Designing a minibinder against a VRR-NUC domain protein

The target is a VRR-NUC domain-containing protein from Peptostreptococcaceae. Its binding site combines helices, short strands and loops, with aromatic and methionine side chains set among charged ones.

Target sequence: MSKFSKTQYLAPKTELTEQIRVMQYCKSMEAYDKDYSMIYHIPNEGNRKQKTGSNLVKAGLKKGVPDICVAVPKMGMHGLYIELKKDKQSKVSKEQIEWIKRLNQQKYIATVCYGADEAINLITAYMSSDYEKFLKAHRYFQEDGTTGKVDFKMVSEIDTE

Starting binder, 86 residues: MKIKIDFSEESVEKNLKAVRLFLEDTKDKDKVTKEELEDLLKKYFKEFDFDDPEQKEVFDEAFEAYEEDGINGFFGTLHKGLYLLR

This is the structural model for those sequences.
Amino acid sequence: MSKFSKTQYLAPKTELTEQIRVMQYCKSMEAYDKDYSMIYHIPNEGNRKQKTGSNLVKAGLKKGVPDICVAVPKMGMHGLYIELKKDKQSKVSKEQIEWIKRLNQQKYIATVCYGADEAINLITAYMSSDYEKFLKAHRYFQEDGTTGKVDFKMVSEIDTE
Amino acid sequence: MKIKIDFSEESVEKNLKAVRLFLEDTKDKDKVTKEELEDLLKKYFKEFDFDDPEQKEVFDEAFEAYEEDGINGFFGTLHKGLYLLR
Repeated sequence: MSKFSKTQYLAPKTELTEQIRVMQYCKSMEAYDKDYSMIYHIPNEGNRKQKTGSNLVKAGLKKGVPDICVAVPKMGMHGLYIELKKDKQSKVSKEQIEWIKRLNQQKYIATVCYGADEAINLITAYMSSDYEKFLKAHRYFQEDGTTGKVDFKMVSEIDTE
Repeated sequence: MKIKIDFSEESVEKNLKAVRLFLEDTKDKDKVTKEELEDLLKKYFKEFDFDDPEQKEVFDEAFEAYEEDGINGFFGTLHKGLYLLR
């Protein structure tokens, strides 16, 4: 990794390029599972004329809504929402934190993914409806804006007997 | 809340043990009753308190998900509820 980090061989990683990679993956997967077509980008930003932006807010555009929605129920959840960041140095805004917290308080899974590969792995595990794969791929959102694995403390006393 | 959960980077294999033990204990059954799931949860999660209304609600919702999505729905809903109660 270090010998390529200072070169121009790699295309610049941006939130947009990572978003495109995720959506291209989902489109390619439609041949194997048509429900991948229910995965879509929620556009919340962009270069818009000022009047166009004001009309979008009047029509219901809201700051902080996660970038990706998986509108397919799986494993007792009504869907999956992903806030996509290009890398771990990217910050999660206060509006984004609030949206993710509120989505998790409903019957959704909502979290942050850093880079397209993490998001693709989580989407694939979620769409498989296999909880073991999902637990391996999922990082739970924390109130400080970070994500992490969770130990639910099941089985531990039985294991030690 | 009595249930403690931890954020831990190495936790995934610990979390999977309960899933595997539930699967092993149910592998020869066509379906598992609500009472049987309750007994399995008591076996593998001894600090789960069915007398706590919030924890009881989490279990009841997990059982509804079991009826719709099987054991994957049970665990998805159970762990989501525990995460919210933390």

All structures and binding outcomes here are predicted, not measured. Each design alters the incumbent, the best binder so far, and substituted positions are always the binder's. The starting binder engages mainly through its N-terminal loop and helices 1 and 4.

The first design changes A to Y at position 18 and N to R at position 72. A18, in helix 1, touches target M154, while N72, in helix 4, hydrogen-bonds to the backbone of target S129 and Y131. The pair greatly underperforms in silico. No reliable binding mode emerges, perhaps because larger side chains crowd the interface.

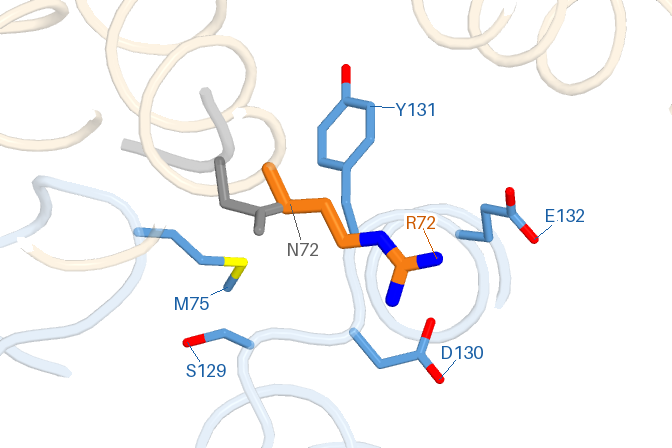
N to R at position 72 near target S129, D130 and Y131, with the old side chain gray, the new orange and target residues blue. Throughout, dashed lines are the polar contacts of just the one model drawn; the text counts only contacts that most of the models share.

Next come D to V at position 6 and N to F at position 15. Loop residue D6 pairs backbones with target D151 and salt-bridges target K153; N15, in helix 1, hydrogen-bonds to the backbone of target V150 and F152. This is a far poorer predicted binder. It shifts, leaving V6 without steady contact and F15 against target Y131. Phenylalanine cannot replace asparagine's hydrogen bonds, which may contribute.

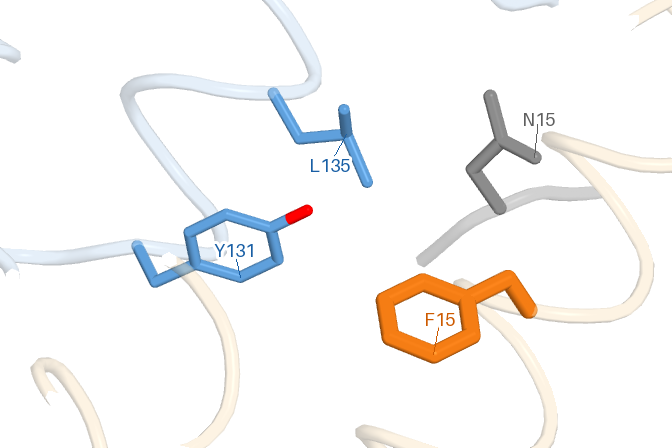
N to F at position 15, with target Y131 and L135.

Helix 1 then receives V to N at position 12 and F to Y at position 22. V12 rests against target L135 and K136, and F22 grazes target M154. The substitutions are expected to reduce affinity sharply. The binder has no dependable placement, possibly because both add polarity beside nonpolar surface.

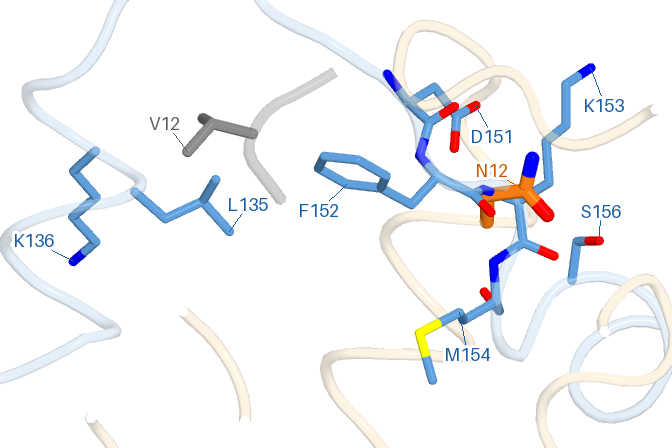
V to N at position 12, near target L135 and K136.

Another design combines E to R at position 9 with Y to F at position 83. Loop residue E9 salt-bridges target R139; Y83, in helix 4, touches target N104 and Y140 and hydrogen-bonds to the backbone of target F141. This is predicted to destabilize the complex greatly. The binder docks differently, with R9 on target Y140 and F83 disengaged. Either the reversed charge or the missing hydroxyl could be responsible.

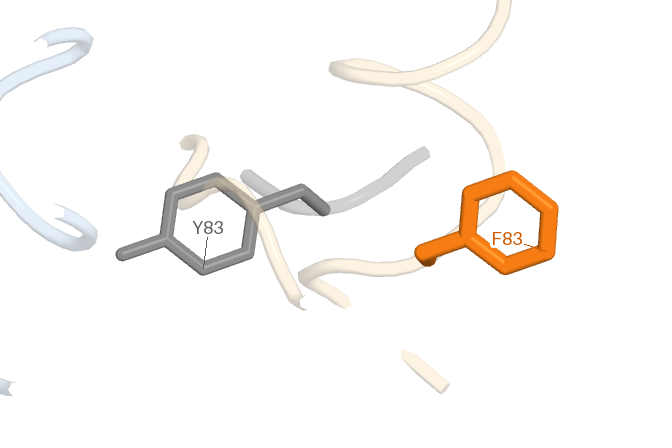
Y to F at position 83.

K to V at position 4 accompanies L to F at position 16. Loop residue K4 brushes target F152 and K153, while L16, in helix 1, lies against target E132, L135 and K136. The design underperforms badly in silico and finds no convincing arrangement. The ring may be too bulky for this spot.

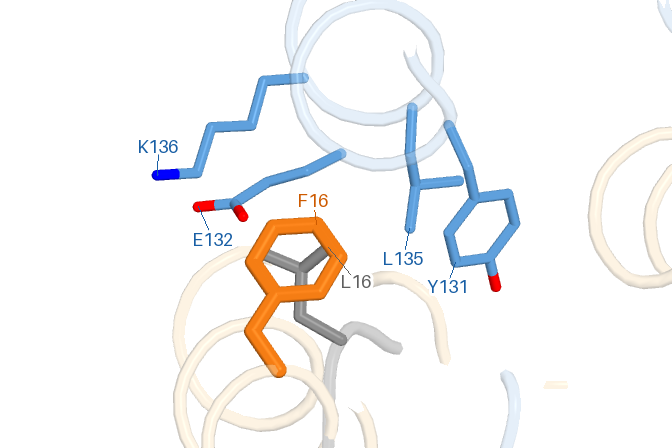
L to F at position 16, near target E132, L135 and K136.

The next substitutions are K to F at position 17 and L to Q at position 84. K17, in helix 1, contacts target V155 and D159; L84, in helix 4, skims target N104 and Q105. The result is a much poorer predicted binder. Its placement is uncertain, and losing a positive charge near target D159 is one possible cause.

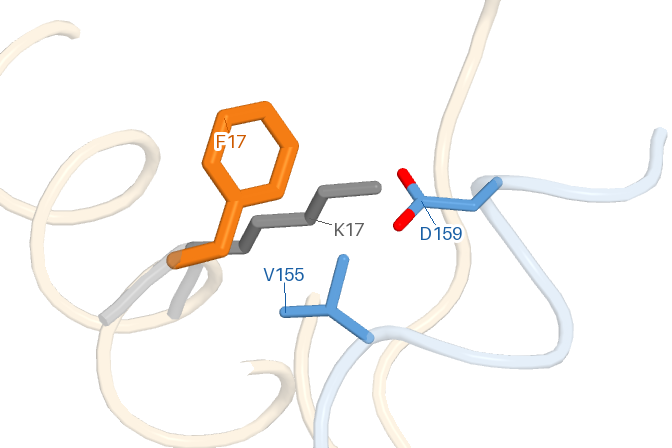
K to F at position 17, with target V155 and D159.

K to R at position 43 is paired with Y to K at position 83. K43, in helix 2, has no consistent partner, whereas Y83 meets target N104, Y140 and F141. A large reduction in affinity is expected. No clear docking remains, plausibly because lysine cannot reproduce tyrosine's ring packing.

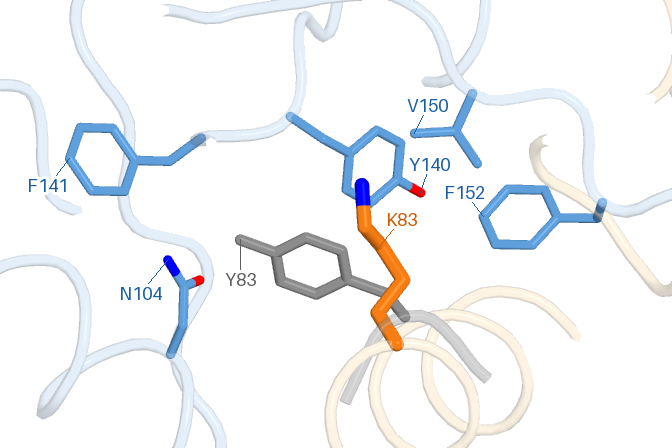
Y to K at position 83, near target N104, Y140 and F141.

Now L to E at position 16 joins F to Y at position 45. L16 contacts target E132, L135 and K136, and loop residue F45 covers target K153 and M154. The pair is predicted to destabilize the complex severely. There is no trustworthy binding mode; glutamate may be repelled by target E132.

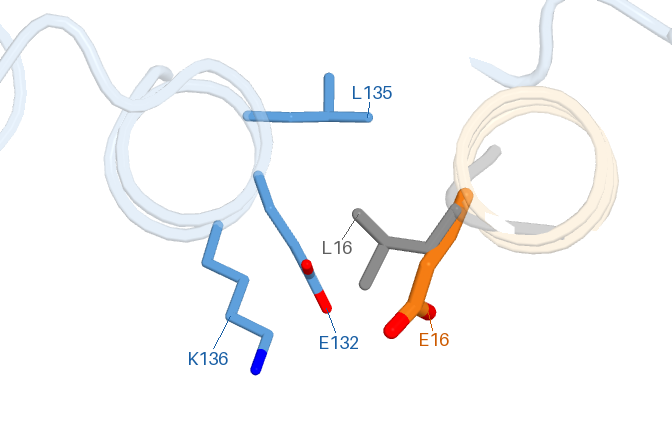
L to E at position 16, with target E132, L135 and K136.

The same contacts are at stake with L to D at position 16 and F to H at position 45. This design greatly underperforms in silico, again without a settled placement. Both sites become more polar, which may cost hydrophobic packing, but their effects cannot be separated.

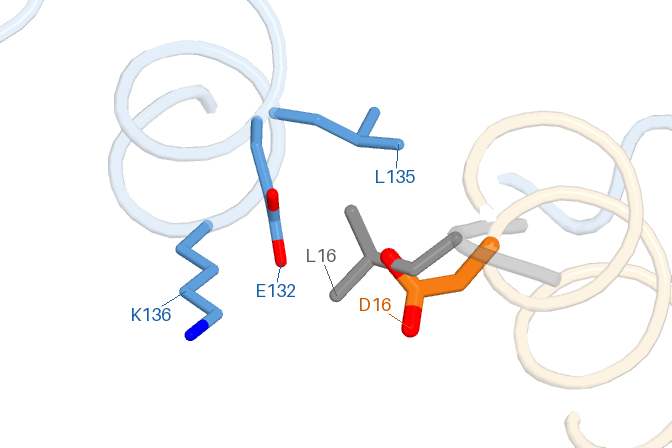
L to D at position 16, with target E132, L135 and K136.

Then come L to I at position 16 and K to H at position 80. L16 sits against target E132, L135 and K136. K80, in helix 4, touches target M77 and N104 and hydrogen-bonds to the backbone of target N104, Q106 and Y108. This is a better predicted binder, and it becomes the incumbent. I16 keeps leucine's partners, while H80 retains target M77 and N104 and adds target I109. Elsewhere, binder R86 gains a salt bridge to target E143 and binder D6 loses its own. Compact packing may explain the gain, though neither substitution is tested alone.

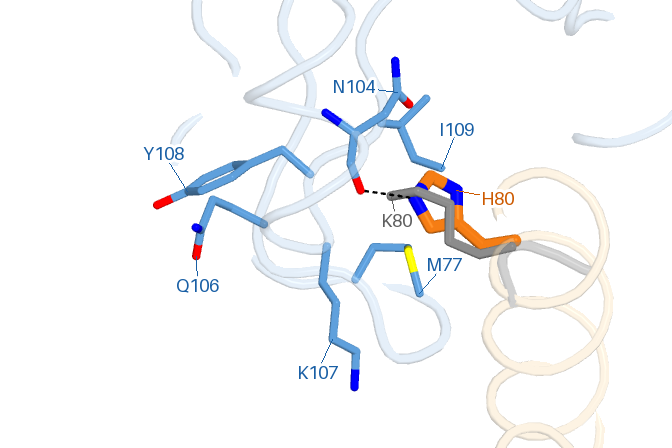
K to H at position 80, near target M77, N104 and I109.

On this background, a design makes N to A at position 72 and R to K at position 86. N72 bonds to the backbone of target S129 and Y131, and terminal R86 pairs with target E143. Predicted affinity is essentially unchanged, so the incumbent stays. A72 makes only glancing contact and K86 none that lasts, suggesting these polar interactions are dispensable.

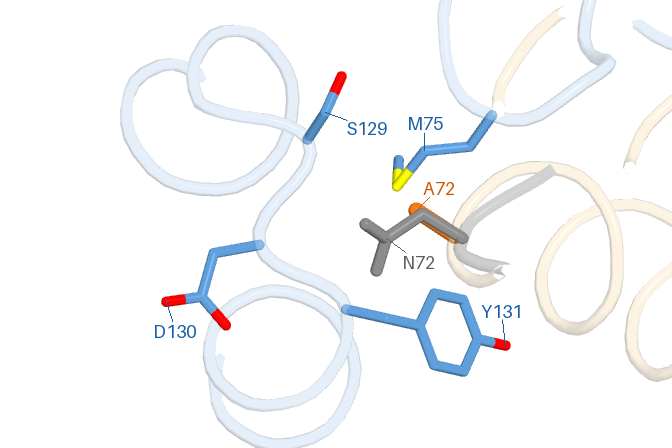
N to A at position 72, with target M75, S129, D130 and Y131.

The N-terminal loop takes K to R at position 4 and I to L at position 5. K4 grazes target D151, and I5 leans on target V150. The design roughly matches the incumbent in silico and is not kept. R4 stays peripheral and L5 still meets target V150, consistent with conservative chemistry.

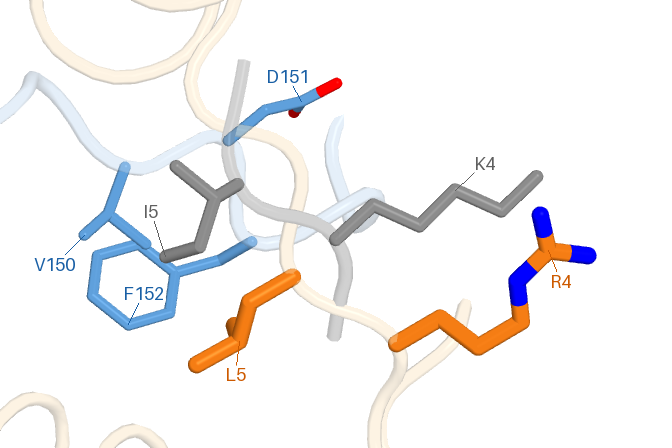
K to R at position 4 and I to L at position 5, with target V150, D151 and F152.

N to L at position 15 comes with F to W at position 75. N15 bonds to the backbone of target F152 and touches target M154; F75, in helix 4, rests on target Y131. The pair is expected to reduce affinity greatly. The binder shifts, with W75 still on target Y131 and L15 only brushing the target. Lost hydrogen bonding or added bulk could explain it.

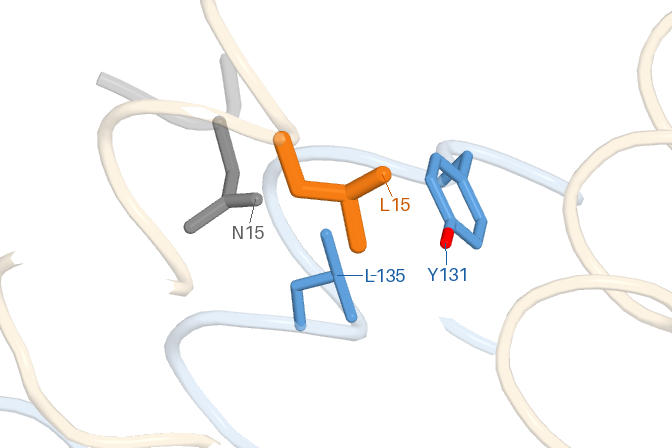
N to L at position 15, with target Y131 and L135.

D to V at position 6 returns, with G to L at position 76. D6 now only skims target K149, V150 and D151, and binder G76, in helix 4, scarcely reaches target M75, M77 and Y131. The design outperforms the incumbent in silico and replaces it. V6 pairs backbones with target D151 and touches target K153, while L76 nestles among target M75, M77, Y131 and F134. Leucine plausibly fills hydrophobic space that glycine leaves empty, although the credit belongs to the pair. Valine's acceptance here also points toward F15 as the earlier problem.

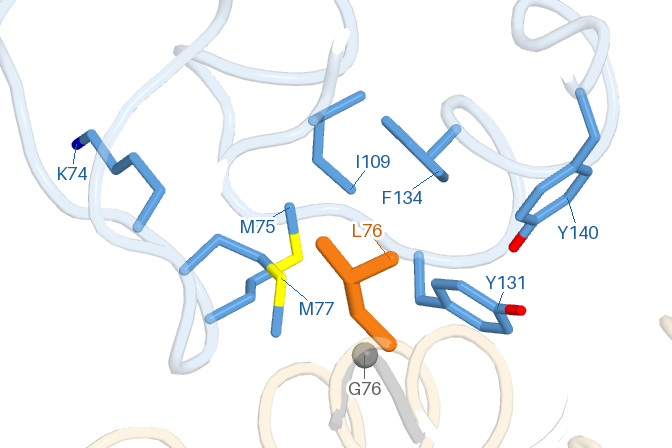
G to L at position 76, near target M75, M77, Y131 and F134.

Helix 1 next takes V to L at position 12 and F to N at position 22. V12 now contacts target K136 and K149, and F22 contacts target M154. This is a far poorer predicted binder. It slips, with L12 grazing target Y131, N22 disengaged and V6 losing its backbone bond. Crowding at position 12 or loss of the ring may be the cause.

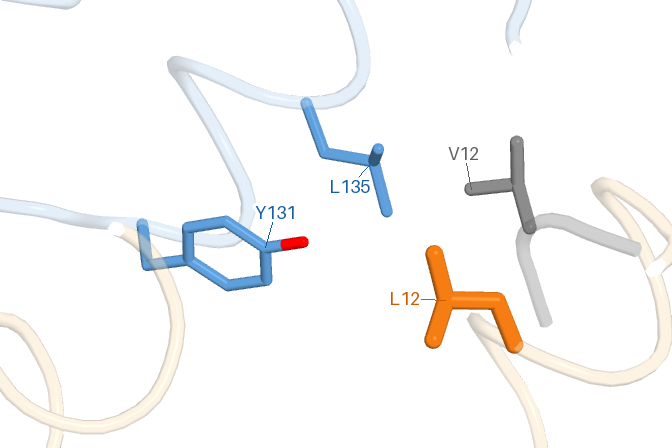
V to L at position 12, with target Y131 and L135.

Another design joins R to I at position 20 with L to I at position 84. R20, in helix 1, salt-bridges target E132, and L84 lies against target N104 and Q105. The substitutions are predicted to destabilize the complex strongly. The binder moves, I20 has no stable partner, and I84 meets target N104 and H138. The lost charge pair is a plausible contributor.

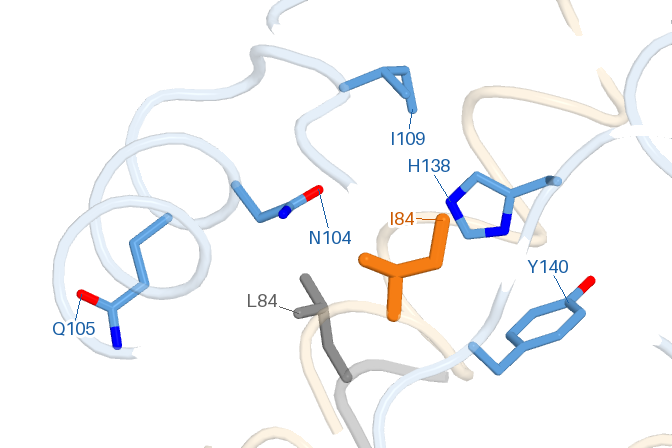
L to I at position 84, near target N104, Q105 and H138.

The overall best carries D to V at position 6, L to I at position 16, G to L at position 76 and K to H at position 80. It is a far better predicted binder than the start, with a confidently modelled interface.

Final sequence: MKIKIVFSEESVEKNIKAVRLFLEDTKDKDKVTKEELEDLLKKYFKEFDFDDPEQKEVFDEAFEAYEEDGINGFFLTLHHGLYLLR

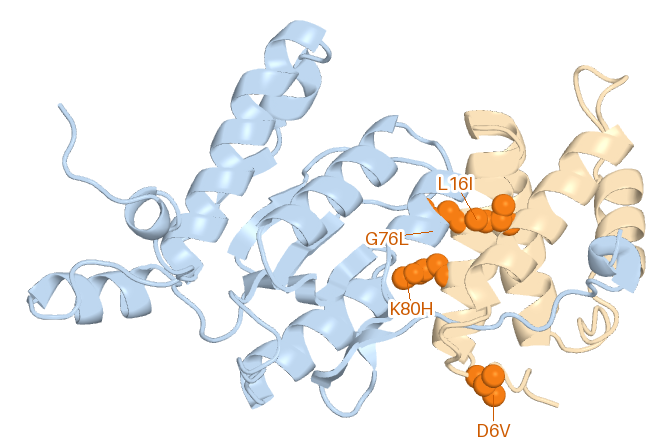
The final complex, target pale blue and binder pale orange, with substituted side chains as orange spheres.

The predictions favor a binder whose N-terminal loop pairs backbones with target K149 and D151, and whose helix 4 offers leucine at position 76 to the target's methionine and aromatic patch, histidine at 80 and tyrosine at 83. In helix 1 they favor compact hydrophobic residues at 12, 16 and 18, a hydrogen-bonding asparagine at 15 and phenylalanine at 22. Binder E9 and R20 complement target R139 and E132, while positions 4, 5, 72 and 86 tolerate modest changes. Because substitutions come in pairs, the cautions are inferences: avoid acidic or aromatic residues at 16, hydrophobic replacements at 15, and removal of the tyrosine at 83 or the charge pairs at 9 and 20.